Interviewer: The target is the endoribonuclease YbeY from Aquificota.

Target sequence: MNRILINKELGDRSITKKFVKEAVEKILEHLNIDNVEISITLTDDSTIKEINRQWRGKDKPTDVLSFPIDEKPPKYRYRILGDVVISLPYAKKQAEEIGLPYREEIIRLLIHGILHLLGYDHERSEKEAQVMFSLQDEIFENIRSYFSRTTQT

Starting minibinder: MSREEDIAEFRVYVRRLARQFKNIPPVAVFYRGDLLIAFFNAGGKLYPLAFDADGDPEQIYINAKDSLERLVRKAQ

Co-folded model of the target and the binder:
Amino acid sequence: MNRILINKELGDRSITKKFVKEAVEKILEHLNIDNVEISITLTDDSTIKEINRQWRGKDKPTDVLSFPIDEKPPKYRYRILGDVVISLPYAKKQAEEIGLPYREEIIRLLIHGILHLLGYDHERSEKEAQVMFSLQDEIFENIRSYFSRTTQT
Amino acid sequence: MSREEDIAEFRVYVRRLARQFKNIPPVAVFYRGDLLIAFFNAGGKLYPLAFDADGDPEQIYINAKDSLERLVRKAQ
């Protein structure tokens, strides 16, 4: 059993905590990962911009940030993977630009952020990038098919 | 103790404190130089806190408790 902590500011009814929790559960299931804790924060451009400034010294918004930890504290049940922070308005604009449904863009960003928590990378080498993007695409198709089936019943 | 281990223990400690003080969970925790930076979402506002980790780890926990108590008072 995994522990999925979701921090969401109110005001976006299309991206619910239930939807995000279920998406993260399916991502972890696909990856055969169990007994982990992960934190997901759904926020705005100004918040993610400030976090990015403090972390990387870059004073501009982004779609997703990942803070890997991958440690099991003493006397704690879960291995803590880390934090994923997503800007909902950034993601919505990006989905419109690429022609992807908004909920599917959120799924894509969740997958991307979680793979970073697990140590996958797309900046160190072309081979590592191909592995990460190939896995990302595989998970994405599985997850979008799952949500398509459950919403039709 | 590694920095990742420090962050992991800090998060467990802060979660226990946050339940005590109106559930103010951390949004992100990371090192910047010798500072442990933690972001908290309280009342829909982002509150960054910085802790000097170049010392006794127990001092980080004491400082975190004091900072969270002030944050709770300020957010009310």
């Amino acid at each position: 059993m995994n522990r999925i902590l979701i921090n969401k500011e109110l005001g976006d009814r299309s991206i619910t905590k239930k939807f995000v929790k279920e998406a993260v559960e399916k991502i972890l299931e696909h990856l055969n990962i169990d007994n982990v804790e992960i934190s997901i924060t759904l926020t705005d451009d100004s918040t993610i911009k400030e976090i990015n400034r403090q972390w990387r010294g870059k004073d501009k918004p982004t779609d997703v940030l990942s803070f890997p930890i991958d440690e099991k504290p003493p006397k704690y049940r879960y291995r803590i993977l880390g934090d994923v922070v997503i800007s909902l308005p950034y993601a919505k604009k990006q989905a419109e630009e690429i022609g992807l449904p908004y909920r599917e863009e959120i799924i894509r960003l969740l997958i991307h952020g979680i793979l970073h928590l697990l140590g996958y990378d797309h900046e160190r080498s072309e081979k590592e990038a191909q592995v990460m993007f190939s896995l990302q695409d595989e998970i994405f198709e599985n997850i979008r098919s799952y949500f398509s089936r459950t919403t039709q019943t | 103790m590694s920095r990742e281990e420090d962050i992991a223990e800090f998060r467990v400690y802060v979660r226990r404190l946050a339940r005590q003080f109106k559930n103010i969970p951390p949004v992100a925790v990371f090192y910047r130089g010798d500072l442990l930076i933690a972001f908290f979402n309280a009342g829909g506002k982002l509150y960054p806190l910085a802790f000097d980790a170049d010392g006794d780890p127990e001092q980080i926990y004491i400082n975190a408790k004091d900072s969270l108590e002030r944050l709770v008072r300020k957010a009310q």

Every structure and effect on binding here is a computed prediction, with nothing measured. In the first round, does pairing R11N with R15Y in the binder help or hurt?

Designer: It hurts, by prediction. Both arginines sit on the binder's first helix. R11 forms a salt bridge with target D83, while R15 pairs with target E37 and hydrogen-bonds to Y76, though it lies near the target's positive R3. The variant cannot be placed reliably. Losing positive charge opposite acidic residues is a plausible cause, but the substitutions cannot be judged separately.

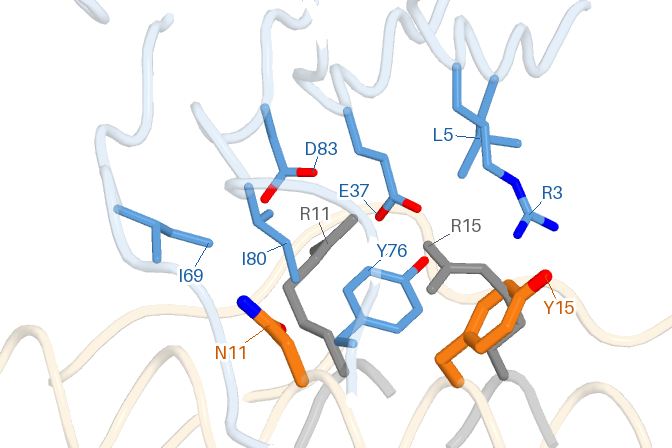
R11N and R15Y laid onto the earlier pose, with old side chains gray, new ones orange and target residues, including E37, Y76 and D83, blue. Here and below, any dashes link polar atoms that lie close in one sampled model; a bond that most other predictions lack is treated as absent in the text.

Interviewer: Do A8S and E9Y reduce the binder's hold on the target?

Designer: Yes, the predicted hold is reduced. On the same helix, binder A8 and E9 rest against target P73 and P74 respectively. No dependable arrangement emerges afterward, so I can only suggest that a polar serine or a bulky tyrosine suits these prolines poorly.

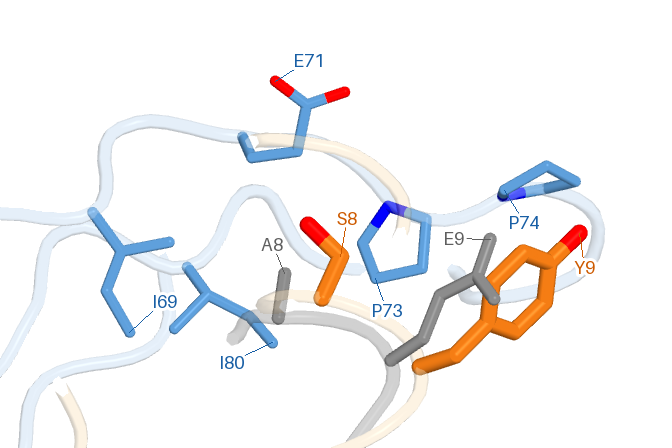
A8S and E9Y beside target E71, P73 and P74.

Interviewer: Would R15E with A28L tighten or loosen the grip?

Designer: Loosen it, in the prediction. Glutamate puts a negative charge where binder R15 pairs with target E37. Leucine adds bulk on the binder's first strand, where A28 lies against target F67. Repulsion or crowding could be responsible, but the new contacts are too uncertain to say.

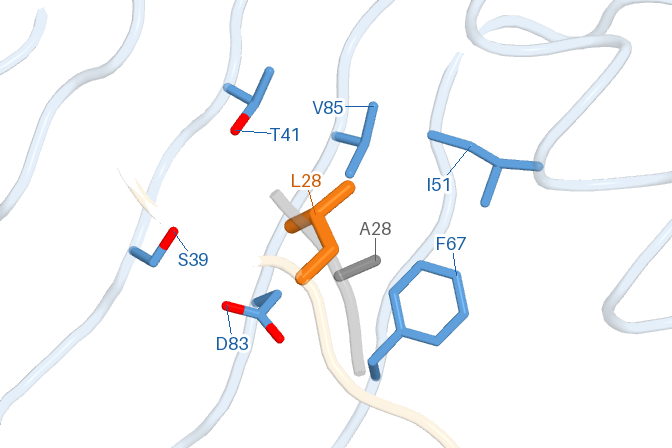
A28L laid onto the earlier pose, near target F67, D83 and V85.

Interviewer: Does F30R help or hurt?

Designer: It is predicted to hurt. Binder F30, on the first strand, lies against target Q54, W55 and F67. With arginine there, the binder finds no convincing placement. I infer that this largely aromatic patch offers little to compensate a partly buried charge.

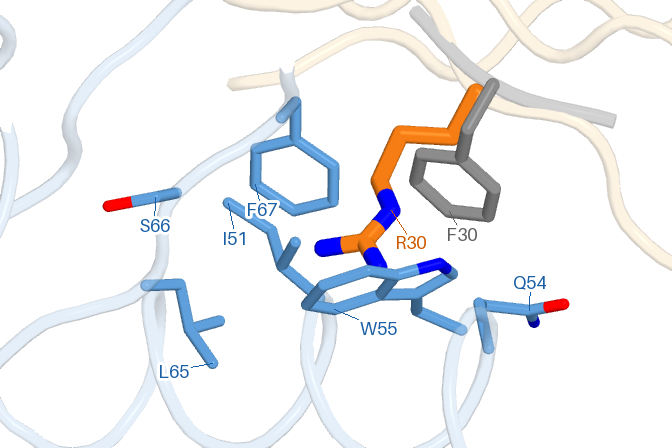
F30R laid onto the earlier pose, with target Q54, W55 and F67.

Interviewer: Do V27L and F30G weaken the hold?

Designer: No, the modelled hold becomes firmer, and this is now the current lead. On the first strand, binder V27 touches target T41. Leucine keeps that contact and reaches target E9 and I51, while its backbone hydrogen-bonds to T41. Glycine gives up the phenylalanine's packing and only grazes target W55 and F67.

Elsewhere, binder R15 gains a hydrogen bond to target S39 and a salt bridge with D83, and binder P25 meets target N7. Binder R32 loses its bond to target Q54, and binder L46 leaves target T47. Removing the ring may let the strand settle closer while leucine fills more space, but neither substitution can take sole credit.

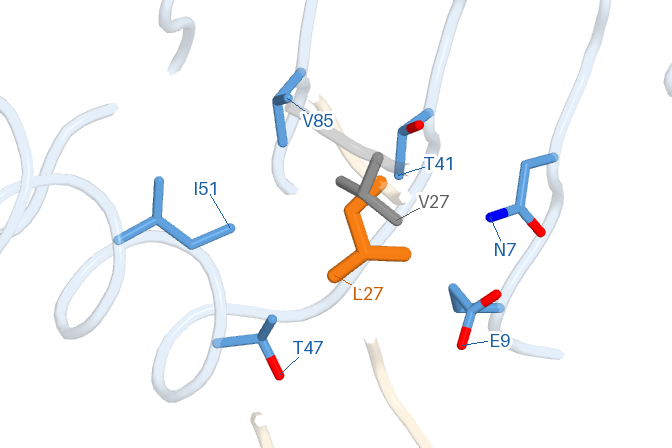
V27L among target E9, T41 and I51.

Interviewer: On that lead, would G30I with L46F tighten or loosen the grip?

Designer: Loosen it greatly, according to the prediction. Binder L46, on the third strand, touches target E50 and I51, while binder G30 takes up almost no room beside target W55 and F67. Both substitutions add bulk, and the complex becomes uncertain. Isoleucine might crowd the first strand away, though this pair cannot establish that.

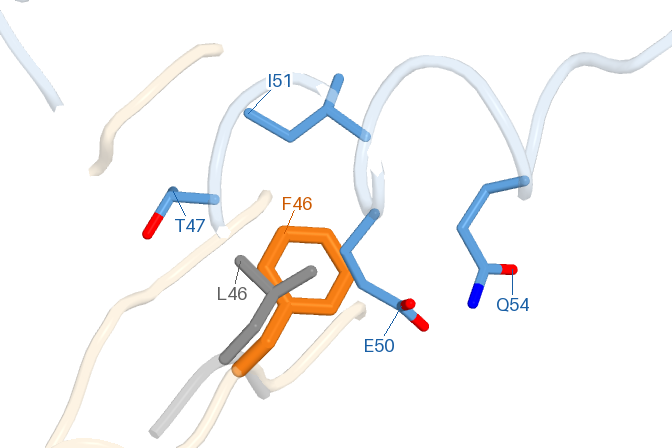
L46F near target E50, I51 and Q54.

Interviewer: Does L27R help or hurt?

Designer: It hurts predicted binding badly. Binder L27 fits among target E9, T41 and I51, and arginine leaves no trustworthy arrangement. A nearby glutamate might seem to invite a positive charge, but the site appears to prefer a moderately sized hydrophobic group.

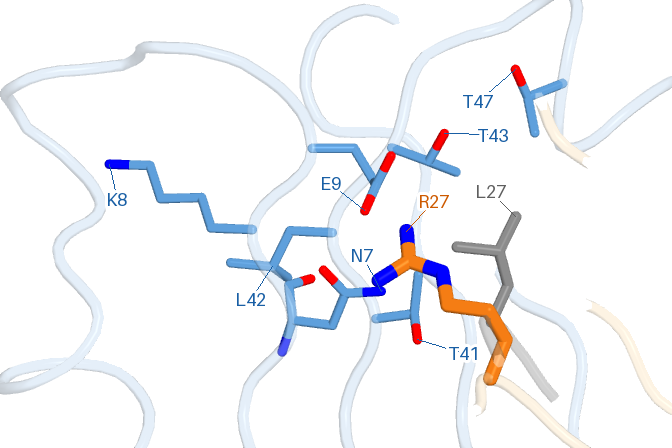
L27R laid onto the earlier pose, near target N7, E9 and T41.

Interviewer: Does R15T reduce the hold?

Designer: Yes, the computed hold falls sharply. In the current lead, binder R15 leans on target L5, hydrogen-bonds to S39 and pairs with D83. The variant's position is unresolved. Threonine is short and uncharged, so it probably cannot reach those partners, and it is also less comfortable in a helix.

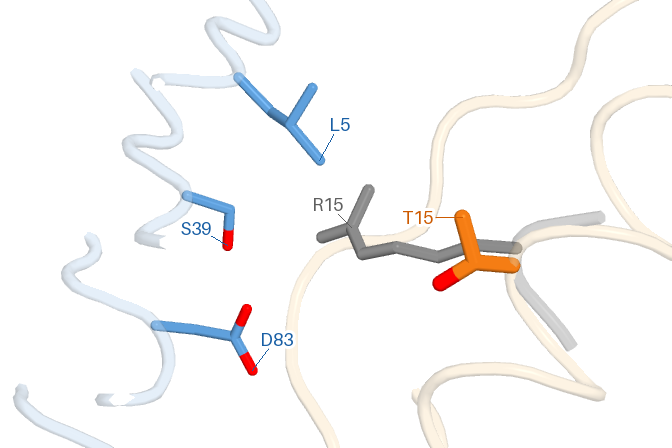
R15T laid onto the earlier pose, with target L5, S39 and D83.

Interviewer: Would V29P tighten or loosen the grip?

Designer: It is expected to loosen it a great deal. Binder V29, on the first strand, hydrogen-bonds through its backbone to target D83. Proline has no amide hydrogen to donate and tends to distort strands, which could explain why no reliable complex emerges.

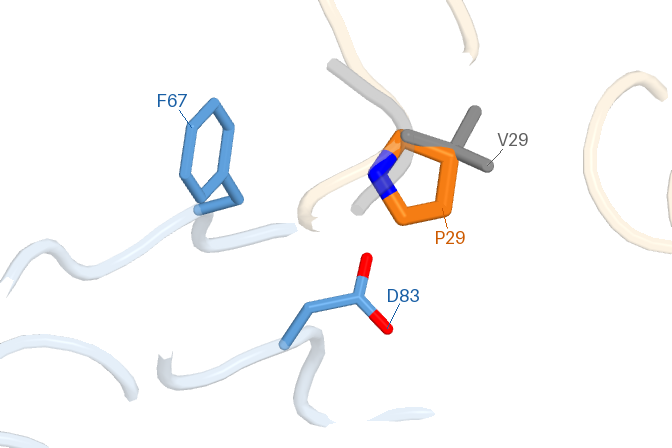
V29P laid onto the earlier pose, beside target F67 and D83.

Interviewer: Does E4K help or hurt?

Designer: It helps predicted binding greatly and joins the current lead. Binder E4, early in the first helix, sits against target E71, acid beside acid. Lysine keeps that contact and adds a hydrogen bond to the backbone of target I69. Binder A8 also reaches target E71 and binder N41 meets target E9, although binder F39 loses target W55. A positive side chain probably suits this acidic loop better.

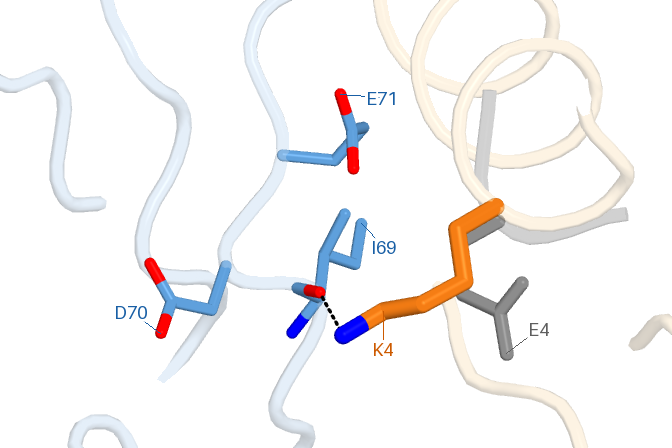
E4K beside target I69, D70 and E71.

Interviewer: Does R32K lessen the hold?

Designer: Yes, the predicted hold is reduced. At this first-strand position, both arginine and lysine touch target W55 and hydrogen-bond to its backbone, so the local contacts do not explain it. Farther off, binder A28 loses target D83 and binder N41 loses target E9, while binder F39 regains target W55.

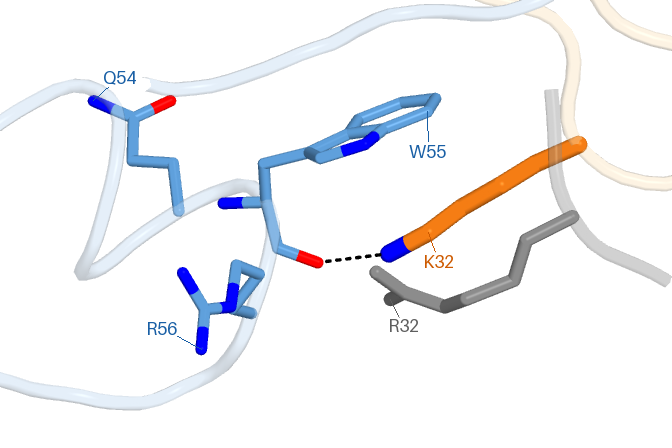
R32K with target Q54, W55 and R56.

Interviewer: Would F39I tighten or loosen the grip?

Designer: Loosen it severely, as modelled. Binder F39 extends from the second strand to target I51, Q54 and F67. The isoleucine variant has no credible placement, perhaps because a shorter, branched side chain cannot span the surface that the flat ring covers.

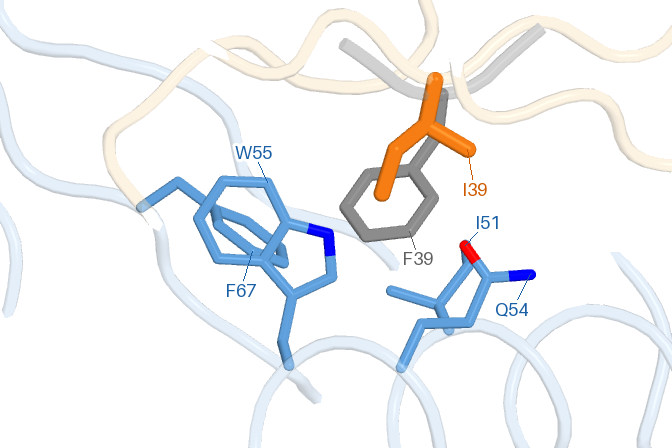
F39I among target I51, Q54, W55 and F67.

Interviewer: Does R11Q help or hurt?

Designer: It hurts, the prediction says. In the current lead, binder R11 forms salt bridges with target E37 and D83 and lies along I69 and I80. Glutamine merely brushes target P68, I69 and D70. Other helix contacts shift too: binder V12 and R16 gain contacts with the target's loop, while binder E5 loses target E71 and binder R15 loses its bond to target S39. The new packing apparently cannot replace the charge pairing.

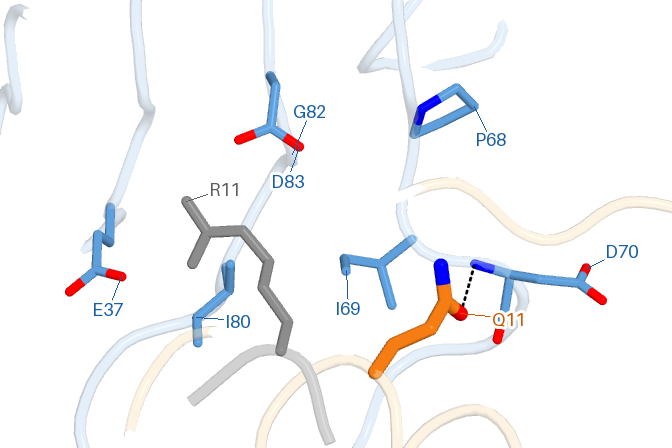
R11Q with target E37, I69, I80 and D83.

Interviewer: Do A8L and A28L together reduce the hold?

Designer: Yes, the expected hold is far weaker. Binder A8 sits against target E71 and P73, and binder A28 against target F67 and D83. With leucines, the binder cannot be positioned with confidence. An alanine already in contact often has little room to grow, though either site could be the problem here.

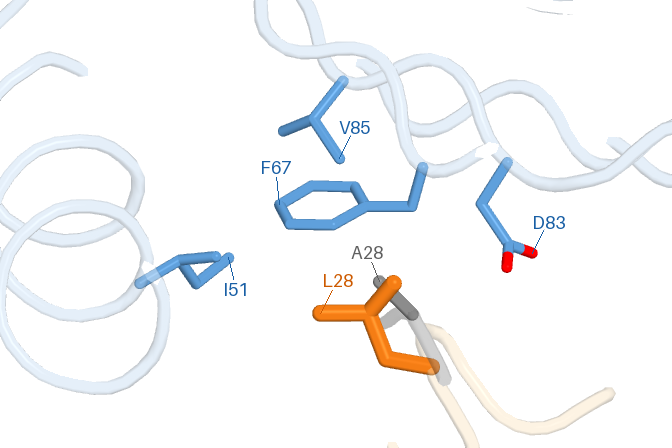
A28L near target I51, F67, D83 and V85.

Interviewer: Would K4Y with R15Y tighten or loosen the grip?

Designer: Loosen it, by prediction. Binder Y4 still touches target E71 but lacks lysine's bond to the target's I69 backbone. Binder Y15 contacts target L5 and hydrogen-bonds to S39 and D83, giving up the salt bridge. Binder A8 also loses target E71, while binder F39 picks up target W55. Each tyrosine removes a positive charge near an acid, so either or both may contribute.

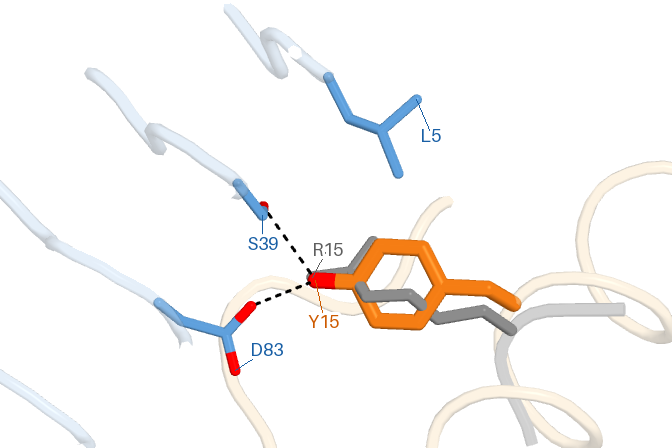
R15Y beside target L5, S39 and D83.

Interviewer: Does combining R11H and Y31L help or hurt?

Designer: It hurts computed binding. Histidine keeps the contacts with target I69 and I80, but offers a hydrogen bond to D83 in place of the salt bridges to E37 and D83. On the first strand, binder Y31 only skims target W55, P68 and I69, and leucine skims W55 alone. Binder R32 gains a bond to the target's Q54 backbone, and binder F39 meets target W55. Given R11Q, I suspect the lost charge, without excluding Y31L.

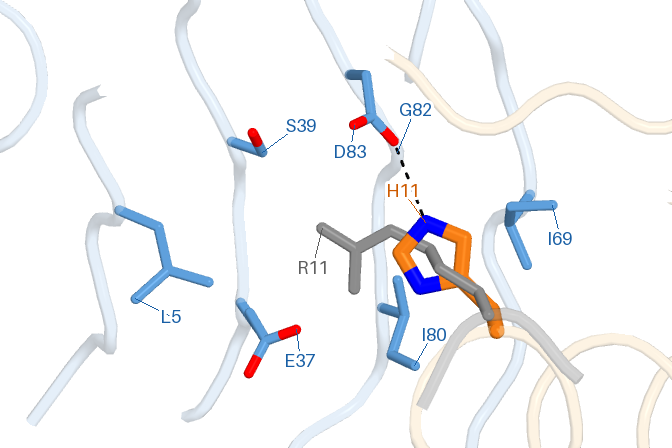
R11H among target E37, I69, I80 and D83.

Interviewer: Does L46F on its own reduce the hold?

Designer: No, the predicted hold becomes firmer, and the current lead takes it on. Like leucine, phenylalanine rests on E50 and I51 of the target's helix, and its broader face may cover them better. Binder L27 picks up contact with target I51, and binder N41 hydrogen-bonds to target T47. This points to G30I as the trouble in the earlier pair, although that design also lacks E4K.

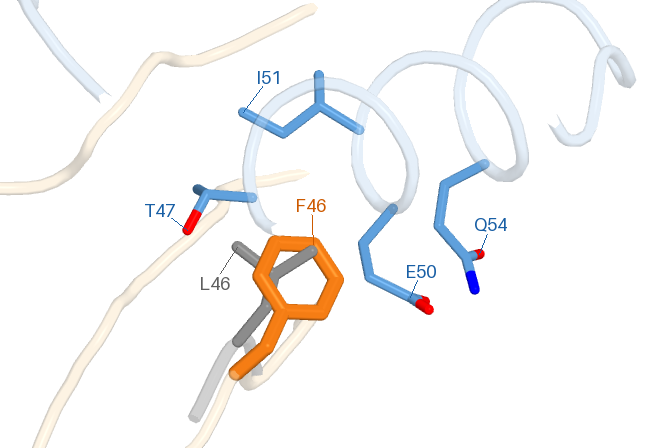
L46F with target T47, E50, I51 and Q54.

Interviewer: Would I37L with P48A tighten or loosen the grip?

Designer: Loosen it a lot, in the prediction. Binder position 37, on the second strand, still touches target W55, and position 48, on the third, still touches target Q54. Binder L35 loses contact with target W55, but that hardly explains so large a drop. Isoleucine's branching or proline's rigidity may help shape the binder's sheet.

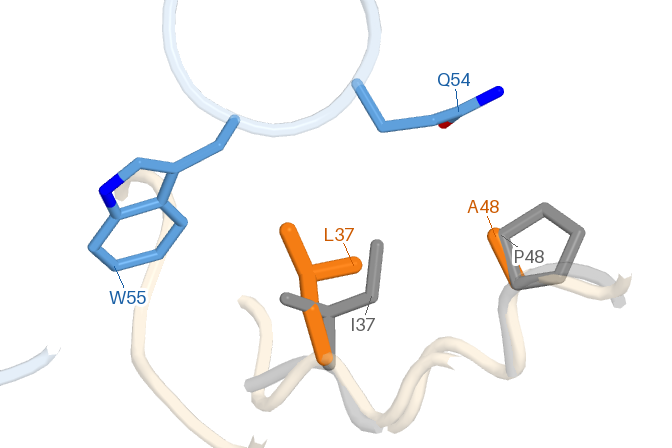
I37L and P48A beside target Q54 and W55.

Interviewer: Does P25S help or hurt?

Designer: It is predicted to help, and it is kept. Binder P25, on the first strand, scarcely reaches target N7. Serine hydrogen-bonds to target N7 and E9, and the backbone of binder P26 also bonds to target N7. Binder R15 loses its bond to target S39, as binder N41 does to target T47. A hydroxyl and a freer backbone seem to outweigh those losses at this polar edge.

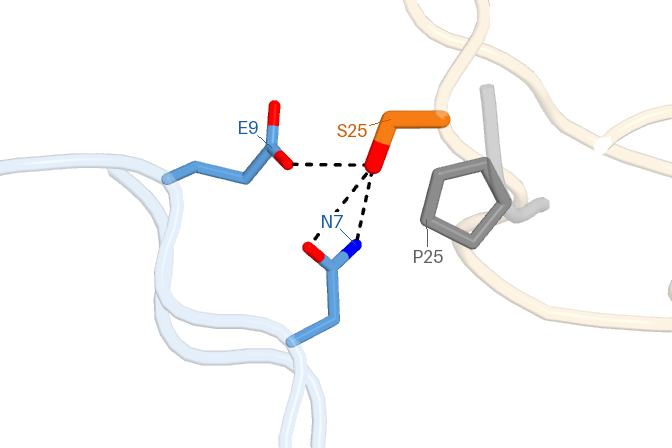
P25S beside target N7 and E9.

Interviewer: Which design comes out best overall?

Designer: The one carrying E4K, P25S, V27L, F30G and L46F. Its predicted binding is far better than the starting design's, and its interface is modelled with confidence.

Final sequence: MSRKEDIAEFRVYVRRLARQFKNISPLAVGYRGDLLIAFFNAGGKFYPLAFDADGDPEQIYINAKDSLERLVRKAQ

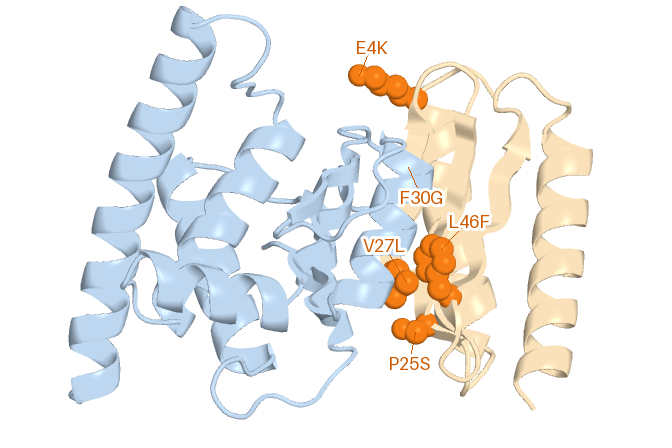
The whole final complex, with the target pale blue, the binder pale orange and side chains that differ from the start as orange spheres.

Interviewer: What does this target want from a binder?

Designer: The predictions favor positive charge on the binder's first helix: lysine at 4 beside target E71, and arginine at 11 reaching target E37 and D83. They also favor keeping arginine at 15, although it is not among the final design's clear contacts.

Along the first strand, they favor a small polar residue at 25 for target N7 and E9, leucine at 27, and a backbone free to hydrogen-bond to target N7, T41 and D83. Small residues at binder positions 8, 28 and 30 look preferable, though that evidence comes mostly from paired substitutions.

Against the target's helix, they favor phenylalanines at binder positions 39 and 46, covering target I51 and Q54. Binder R32, L35 and I37 gather around target W55, and binder P48 rests on target Q54. Even conservative substitutions in this group can lower predicted binding.

The things to avoid, by these predictions, are removing positive charge at binder positions 11 or 15, placing arginine at 27 or 30, putting proline at 29, and trading the ring at 39 for a smaller branched side chain.